Q: My target is the large ribosomal subunit protein uL15m from Schizosaccharomyces pombe.

Target sequence: KPGFEGGQTPITKLFPKVGHSTGHLKKPLRLGLGRVQEWIDRGRLDASKTITMKDLLDSRCCRGIKHGVELTADEPGLLKTAISIEVSKATVQAIQQIKNAGGSITTVYFSPLALRAHLHPSSFRTPPRPPLPVSKKDIRYYTNPHFAGYLANVKNIRELYYGDQRFPYEPIVKDK

Starting minibinder: SDEEDKLVFTLRVLNLFIQGASEEELREYARELAKEFEEEVARRALEEALREIRLIEEERRRRQ

Here is the predicted structure of the unmutated complex.
């Protein structure tokens, strides 16, 4: 098709669709805190550092992370270790249990491409820049402190881009 | 609420910025986006987002 594009990505591909709702629900893999505690107890997960979805995949705590991980807690007292963990979703019960054990949790938005880059970084020569959530549903989720959203306290765009290490493929080195 | 809507607007503009959009492209996108928001909310969110973007770009130039 000669002449229809000058070899650049059309501007419409750069703009996320406004007001478009997703036509289907993509469900994350549900992971119970009991299994997380079991993997920690067996030495398969290192609780001394922040546990990521890549750590969950590499340790085989999760298999087939296609749309991220949602942490769940069907019973109290499943998690006893104070962990720091970052996943794509979590129930309120799981968040509360993690905090009650003295740990911390952050939910982080991943697009399909960003998730692949997070889980399989060797497949990428240069990791893609992580997008922010676009849909109203995702924005509401990740800006809500009730869901431990990583954007819940977005006061400074510079902190999102350079200061906070919440972007999974661009390490940000703090002063101290 | 107005604060939630401002946050939604701001994050959509910022998302386009991190994908490489220029300020002119961001303003064009924001004009279309503003049709879905209360006018004062959209105007304030855009100016806040553009101000932060300019600071980021200035910081990048200083870092080479």

How does it sit?

A: This helical, 64-residue binder has no reliable placement on the target. Every structure and binding effect here is computed, not measured. Swaps are always in the binder, and residues numbered above 64 are the target's.

Q: Does V8L/Y29L hold on more tightly?

A: Seemingly not; its predicted grip stays similar. Leucines in helices 1 and 2 leave the placement unresolved.

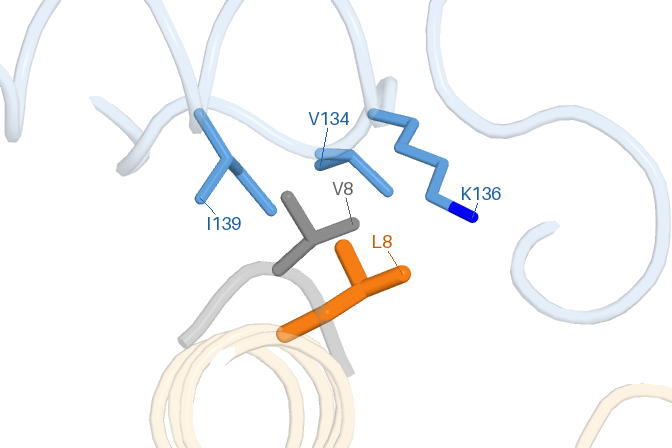
V8L near target V134, K136 and I139, with the old side chain gray, the new orange and target residues blue. Dashes in these pictures mark polar contacts in a single prediction; the text goes by what most predictions agree on, which may be fewer bonds.

Q: Does V8I/L16K compromise recognition?

A: No, predicted recognition is unaffected. With a larger branched residue and an added charge, helix 1 still has no dependable contacts.

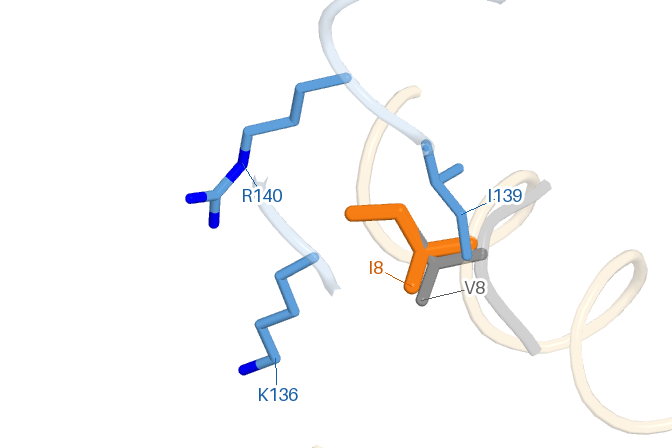
V8I near target K136, I139 and R140.

Q: Would I regret ordering I18M/I56Y?

A: Not really; predicted binding is about unchanged. The pose stays uncertain, and the start remains the working design.

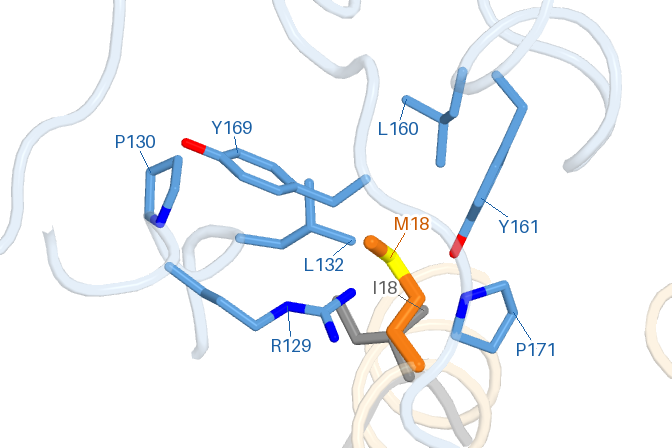
I18M near target R129, L132 and Y161.

Q: How would L11F/E52H change engagement?

A: It strengthens predicted engagement. F11 settles among I139, T143, L151 and I157, a largely hydrophobic pocket suited to an aromatic ring. H52 only grazes V154 and R158, so F11 may matter more, though neither swap is isolated. Both carry forward.

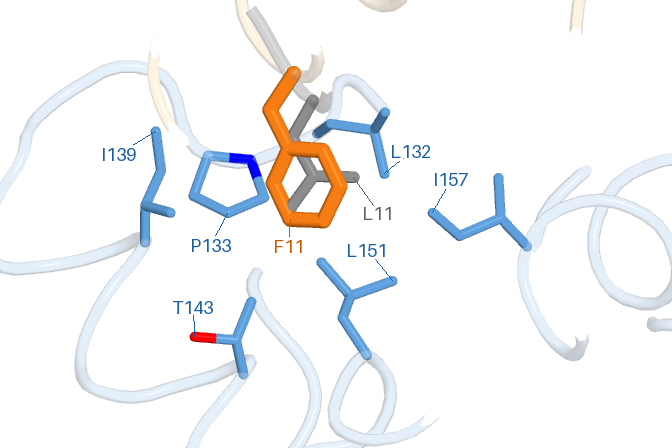
L11F near target I139, T143, L151 and I157.

Q: I need something at least as good as the working design. Does V8I/L14Y clear that bar?

A: Yes, and it is predicted to surpass it by far. Binder L14 only brushes L132 and I157, whereas Y14 rests against both and Y161, plausibly filling spare room. I8 keeps valine's partners, K136 and I139. The binder shifts, bringing its F17 onto Y161 but losing hydrogen bonds to V134 and R129. Both swaps stay.

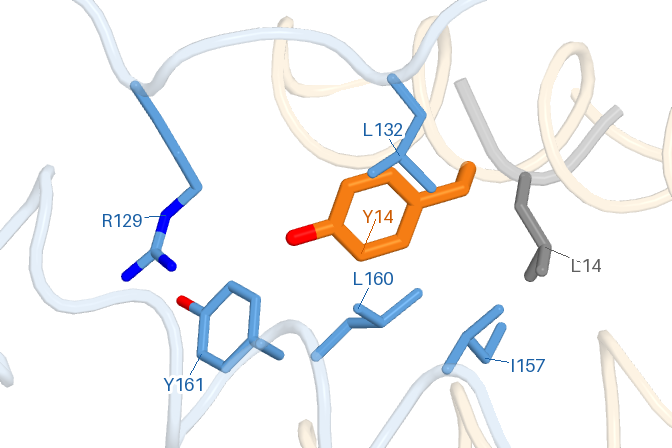
L14Y near target L132, I157 and Y161.

Q: Does K6E/L7M grip more tightly?

A: Seemingly not; its modelled grip loosens greatly. Position 6 has no lasting contact either way, while M7 keeps I139 and adds T143. The binder moves, parting F17 from Y161 and H52 from N156 and R158, which may outweigh that gain.

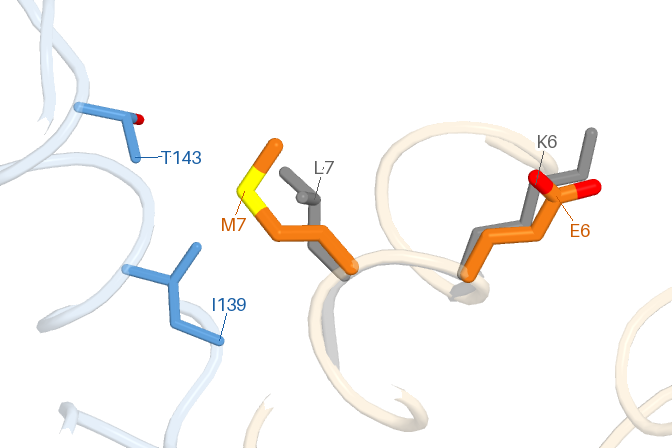
K6E/L7M with target I139 and T143.

Q: Does E4D/R12L compromise recognition?

A: Yes, severely, in the prediction. Binder E4 forms a salt bridge with R140 that D4 loses, perhaps because aspartate is too short. L12 keeps V134 and adds I139, but the pose shifts and F11 leaves L132 and P133.

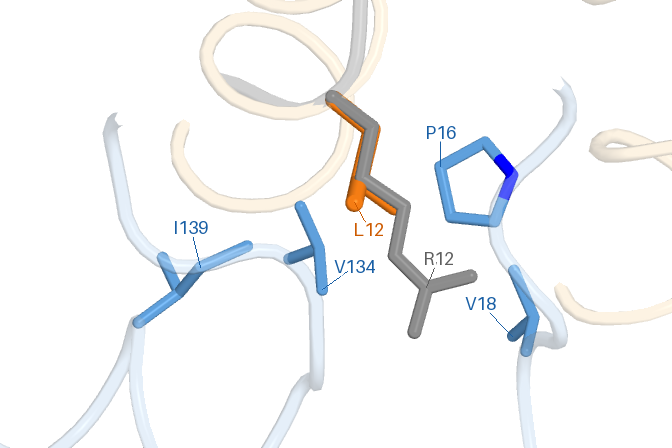
R12L near target P16, V134 and I139.

Q: Is N15A/I18V an order I'd regret?

A: Probably; predicted binding gets much worse, with no clear pose. Alanine lacks the amide of binder N15, which touches P131 and hydrogen-bonds to the L132 backbone. Valine trims I18, which lies against R129, P131 and Y161. Either loss could be responsible.

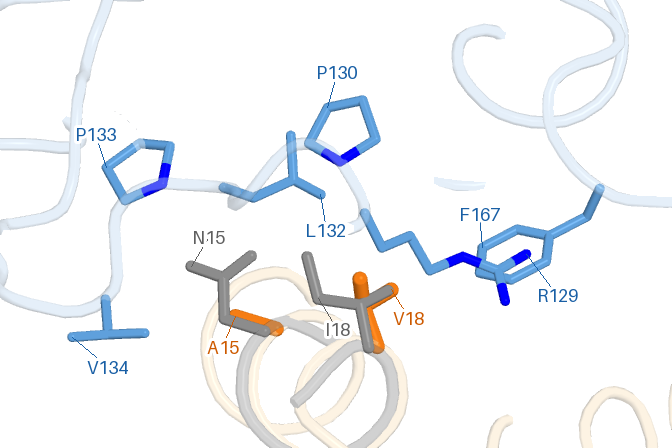
N15A/I18V near target R129, P130 and L132.

Q: How would E4Q/N15W change engagement?

A: It sharply weakens modelled engagement. Neutral Q4 touches R140 without the salt bridge. W15 spreads over P130, P131, L132 and V134 in a shifted pose but gives up the backbone hydrogen bond. Extra surface apparently cannot replace these polar links.

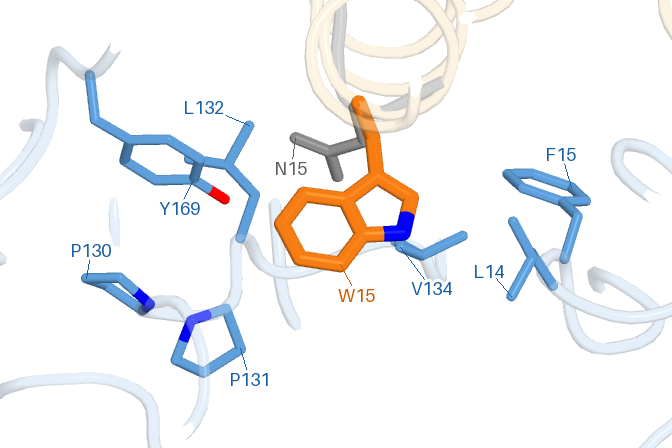
N15W near target P130, P131, L132 and V134.

Q: Does R12V/R63W at least match the working design?

A: No, it is predicted to fall far short. Binder R12 leans on V134, and R63 only skims I172. The candidate has no trustworthy pose, and those modest contacts don't explain why.

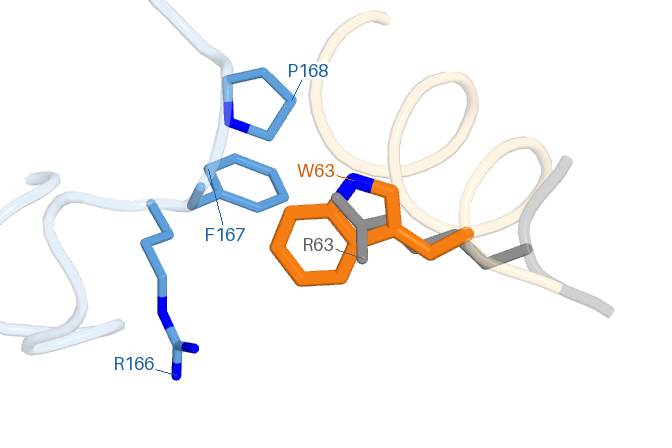
R63W near target R166, F167 and P168.

Q: Does N15Y/H52Q hold on more tightly?

A: Seemingly not; its predicted grip is much looser. Q52 keeps histidine's neighbours and adds hydrogen bonds to the I157 and R158 backbones. Y15, however, trades the L132 hydrogen bond for one to the backbone of target L14, and the binder shifts. As with tryptophan, a ring at 15 may be too bulky.

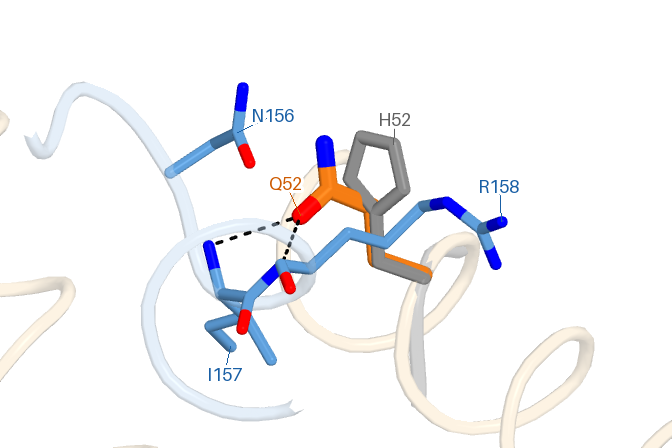
H52Q near target N156, I157 and R158.

Q: Does F11Y/H52Y compromise recognition?

A: Yes, predicted recognition suffers badly. Y11 loses P133 and gains T143 and L160, while Y52 loses I157. The shifted binder also lifts its I18 off R129 and P131. Either tyrosine could be the cause.

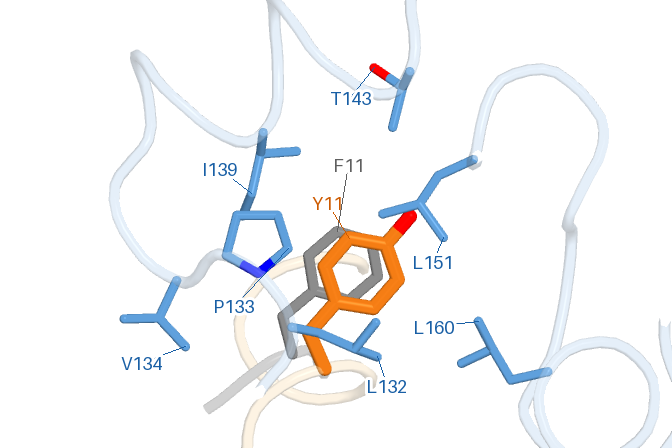
F11Y near target I139, T143, L151 and L160.

Q: Would I regret ordering F11I/R12L?

A: Probably; expected binding drops steeply. I11 keeps L132 and I139 but misses P133 and L151, suggesting an underfilled pocket. L12 adds target P16 and I139 as the pose moves. R12L also appears in an earlier weak candidate, so it may share the blame.

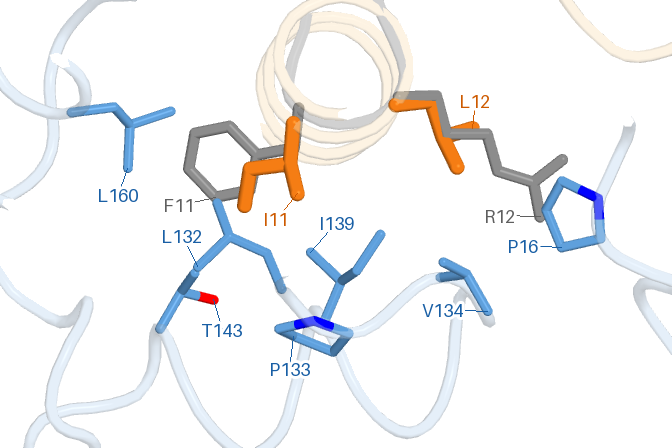
F11I/R12L near target P16, L132, V134 and I139.

Q: What would T10I/L16K do to engagement?

A: It strengthens predicted engagement. Binder T10 hardly reaches I157, whereas I10 nestles against it, a natural hydrophobic pairing. F11 also gains I157, and binder I56 and R63 settle against Y162. Position 16 makes no steady contact either way, so I10 is the likelier contributor. Both join the working design.

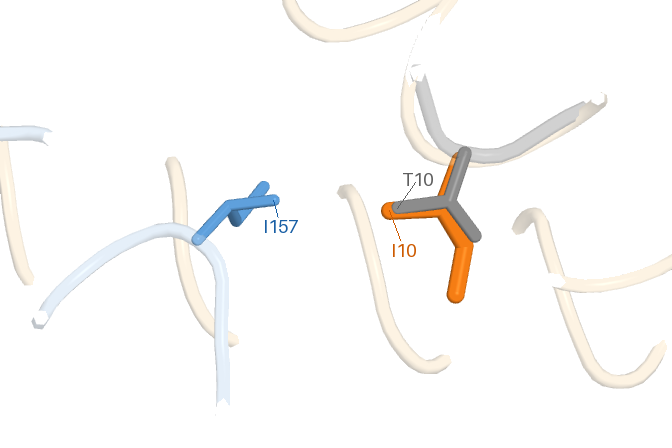
T10I beside target I157.

Q: Does F11M/H52E clear that new bar?

A: No, the prediction falls far short. Flexible M11 keeps only I139 of the ring's partners and adds L160, while E52 loses N156. The pose shifts, breaking the salt bridge from E4 to R140. Poorer pocket filling is a plausible cause.

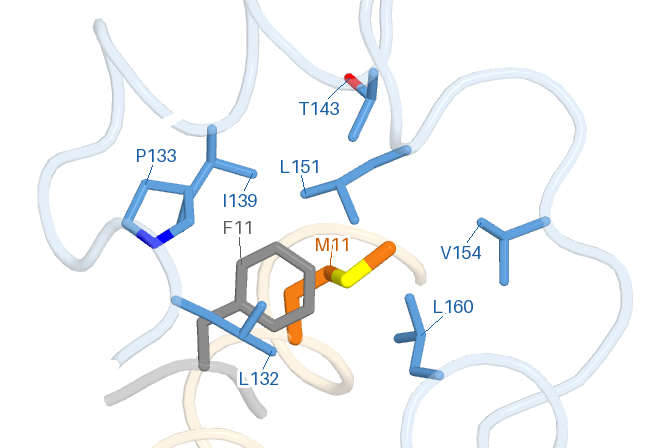
F11M near target I139, L151 and L160.

Q: Does F11Y/H52L grip more tightly?

A: Seemingly not; its modelled grip stays similar. Y11 retains the pocket contacts except P133, L52 keeps N156 and I157, and binder E59 gains a salt bridge with R158. Tyrosine can apparently fit at 11 in this setting, but neither swap is kept.

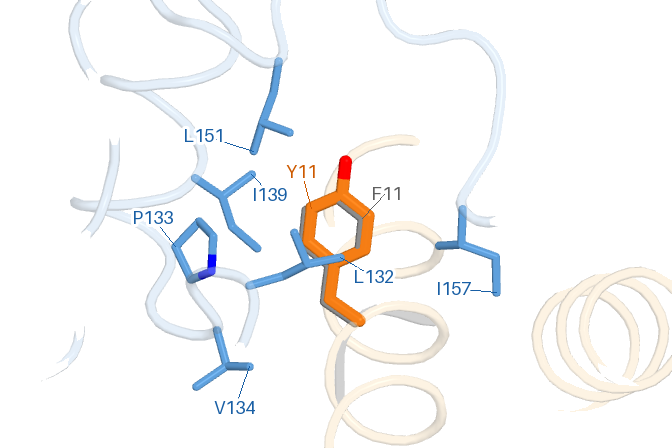
F11Y near target L132, I139, L151 and I157.

Q: Does F11W/Y14R compromise recognition?

A: Yes, predicted recognition deteriorates greatly, and the placement becomes uncertain. Tryptophan may crowd the pocket that holds F11, while arginine puts a charge where Y14 meets L132, I157 and Y161.

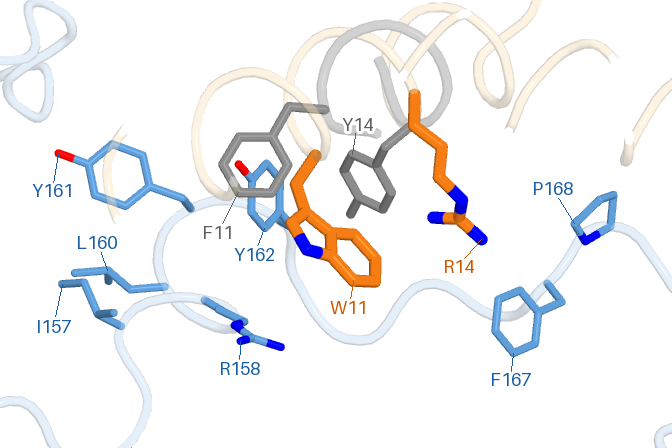
F11W/Y14R with target I157, L160 and Y161.

Q: Is Y14L/E47R something I'd regret ordering?

A: Probably; predicted binding gets far worse, with no settled pose. Binder E47 has no regular target partner, so suspicion falls on removing the ring that covers L132, I157 and Y161.

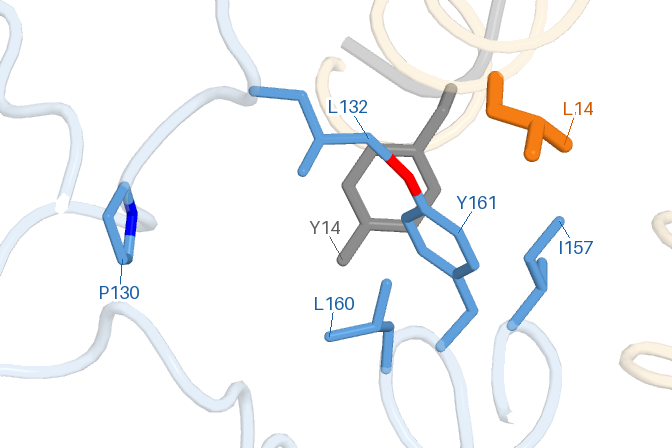
Y14L near target L132, I157 and Y161.

Q: How would H52E/E59Y change engagement?

A: It leaves predicted engagement about unchanged. E52 adds a salt bridge with R158, and Y59 keeps Y162 while reaching Y169. Binder I18 loses Y161 and I53 loses I157, perhaps cancelling those gains. The working design stands.

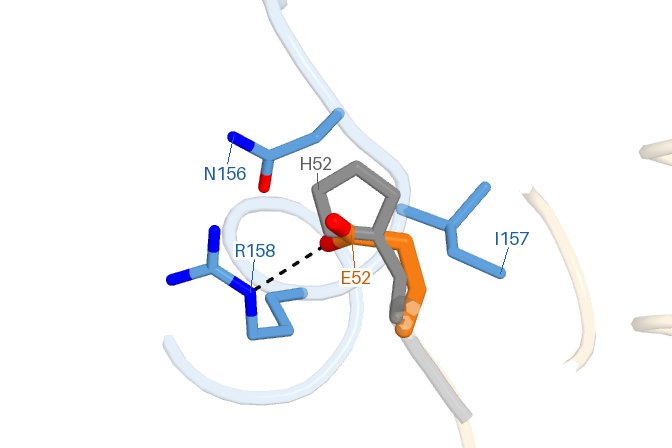
H52E near target N156, I157 and R158.

Q: Which design is best overall?

A: The one carrying V8I/T10I/L11F/L14Y/L16K/E52H. It is predicted to bind far better than the start, through a confidently modelled interface on helices 1 and 3.

Its sequence: SDEEDKLIFIFRVYNKFIQGASEEELREYARELAKEFEEEVARRALEEALRHIRLIEEERRRRQ

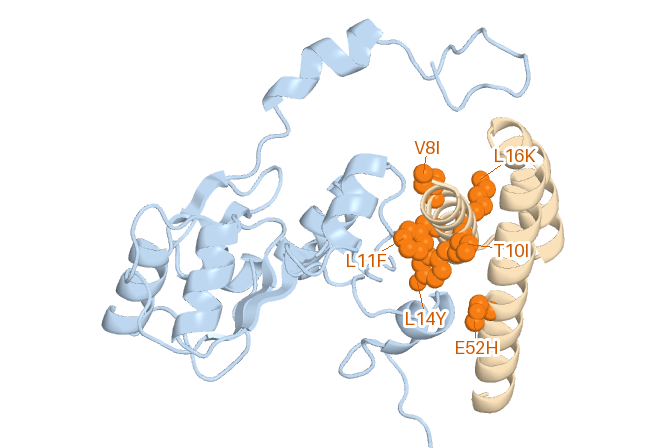
The final complex, with the target pale blue, the binder pale orange and changed side chains as orange spheres.

Q: What does this target want from a binder?

A: The predictions favor a hydrophobic face on helix 1 built around two rings. Phenylalanine at 11 fills the pocket of L132, P133, I139, L151 and I157, and tyrosine at 14 spans L132, I157 and Y161. Aliphatic side chains at 7, 8, 10 and 18, along with F17, extend that face. Flanking it, they favor glutamate at 4 for R140, asparagine at 15 for the L132 backbone, and arginine at 12 against V134.

Helix 3 covers the target from N156 to Y162, using binder positions 52, 53, 55, 56, 59 and 63. Position 52 accepts histidine, leucine or glutamate, depending on the accompanying swap.

Because the swaps come in pairs, the warnings are inferences. The predictions disfavor non-aromatic residues or tryptophan at 11, leucine or arginine at 14, alanine or large rings at 15, aliphatic replacements at 12, and shortening or neutralizing E4. New contacts seem to be a poor trade when they pull helix 1 away from these partners.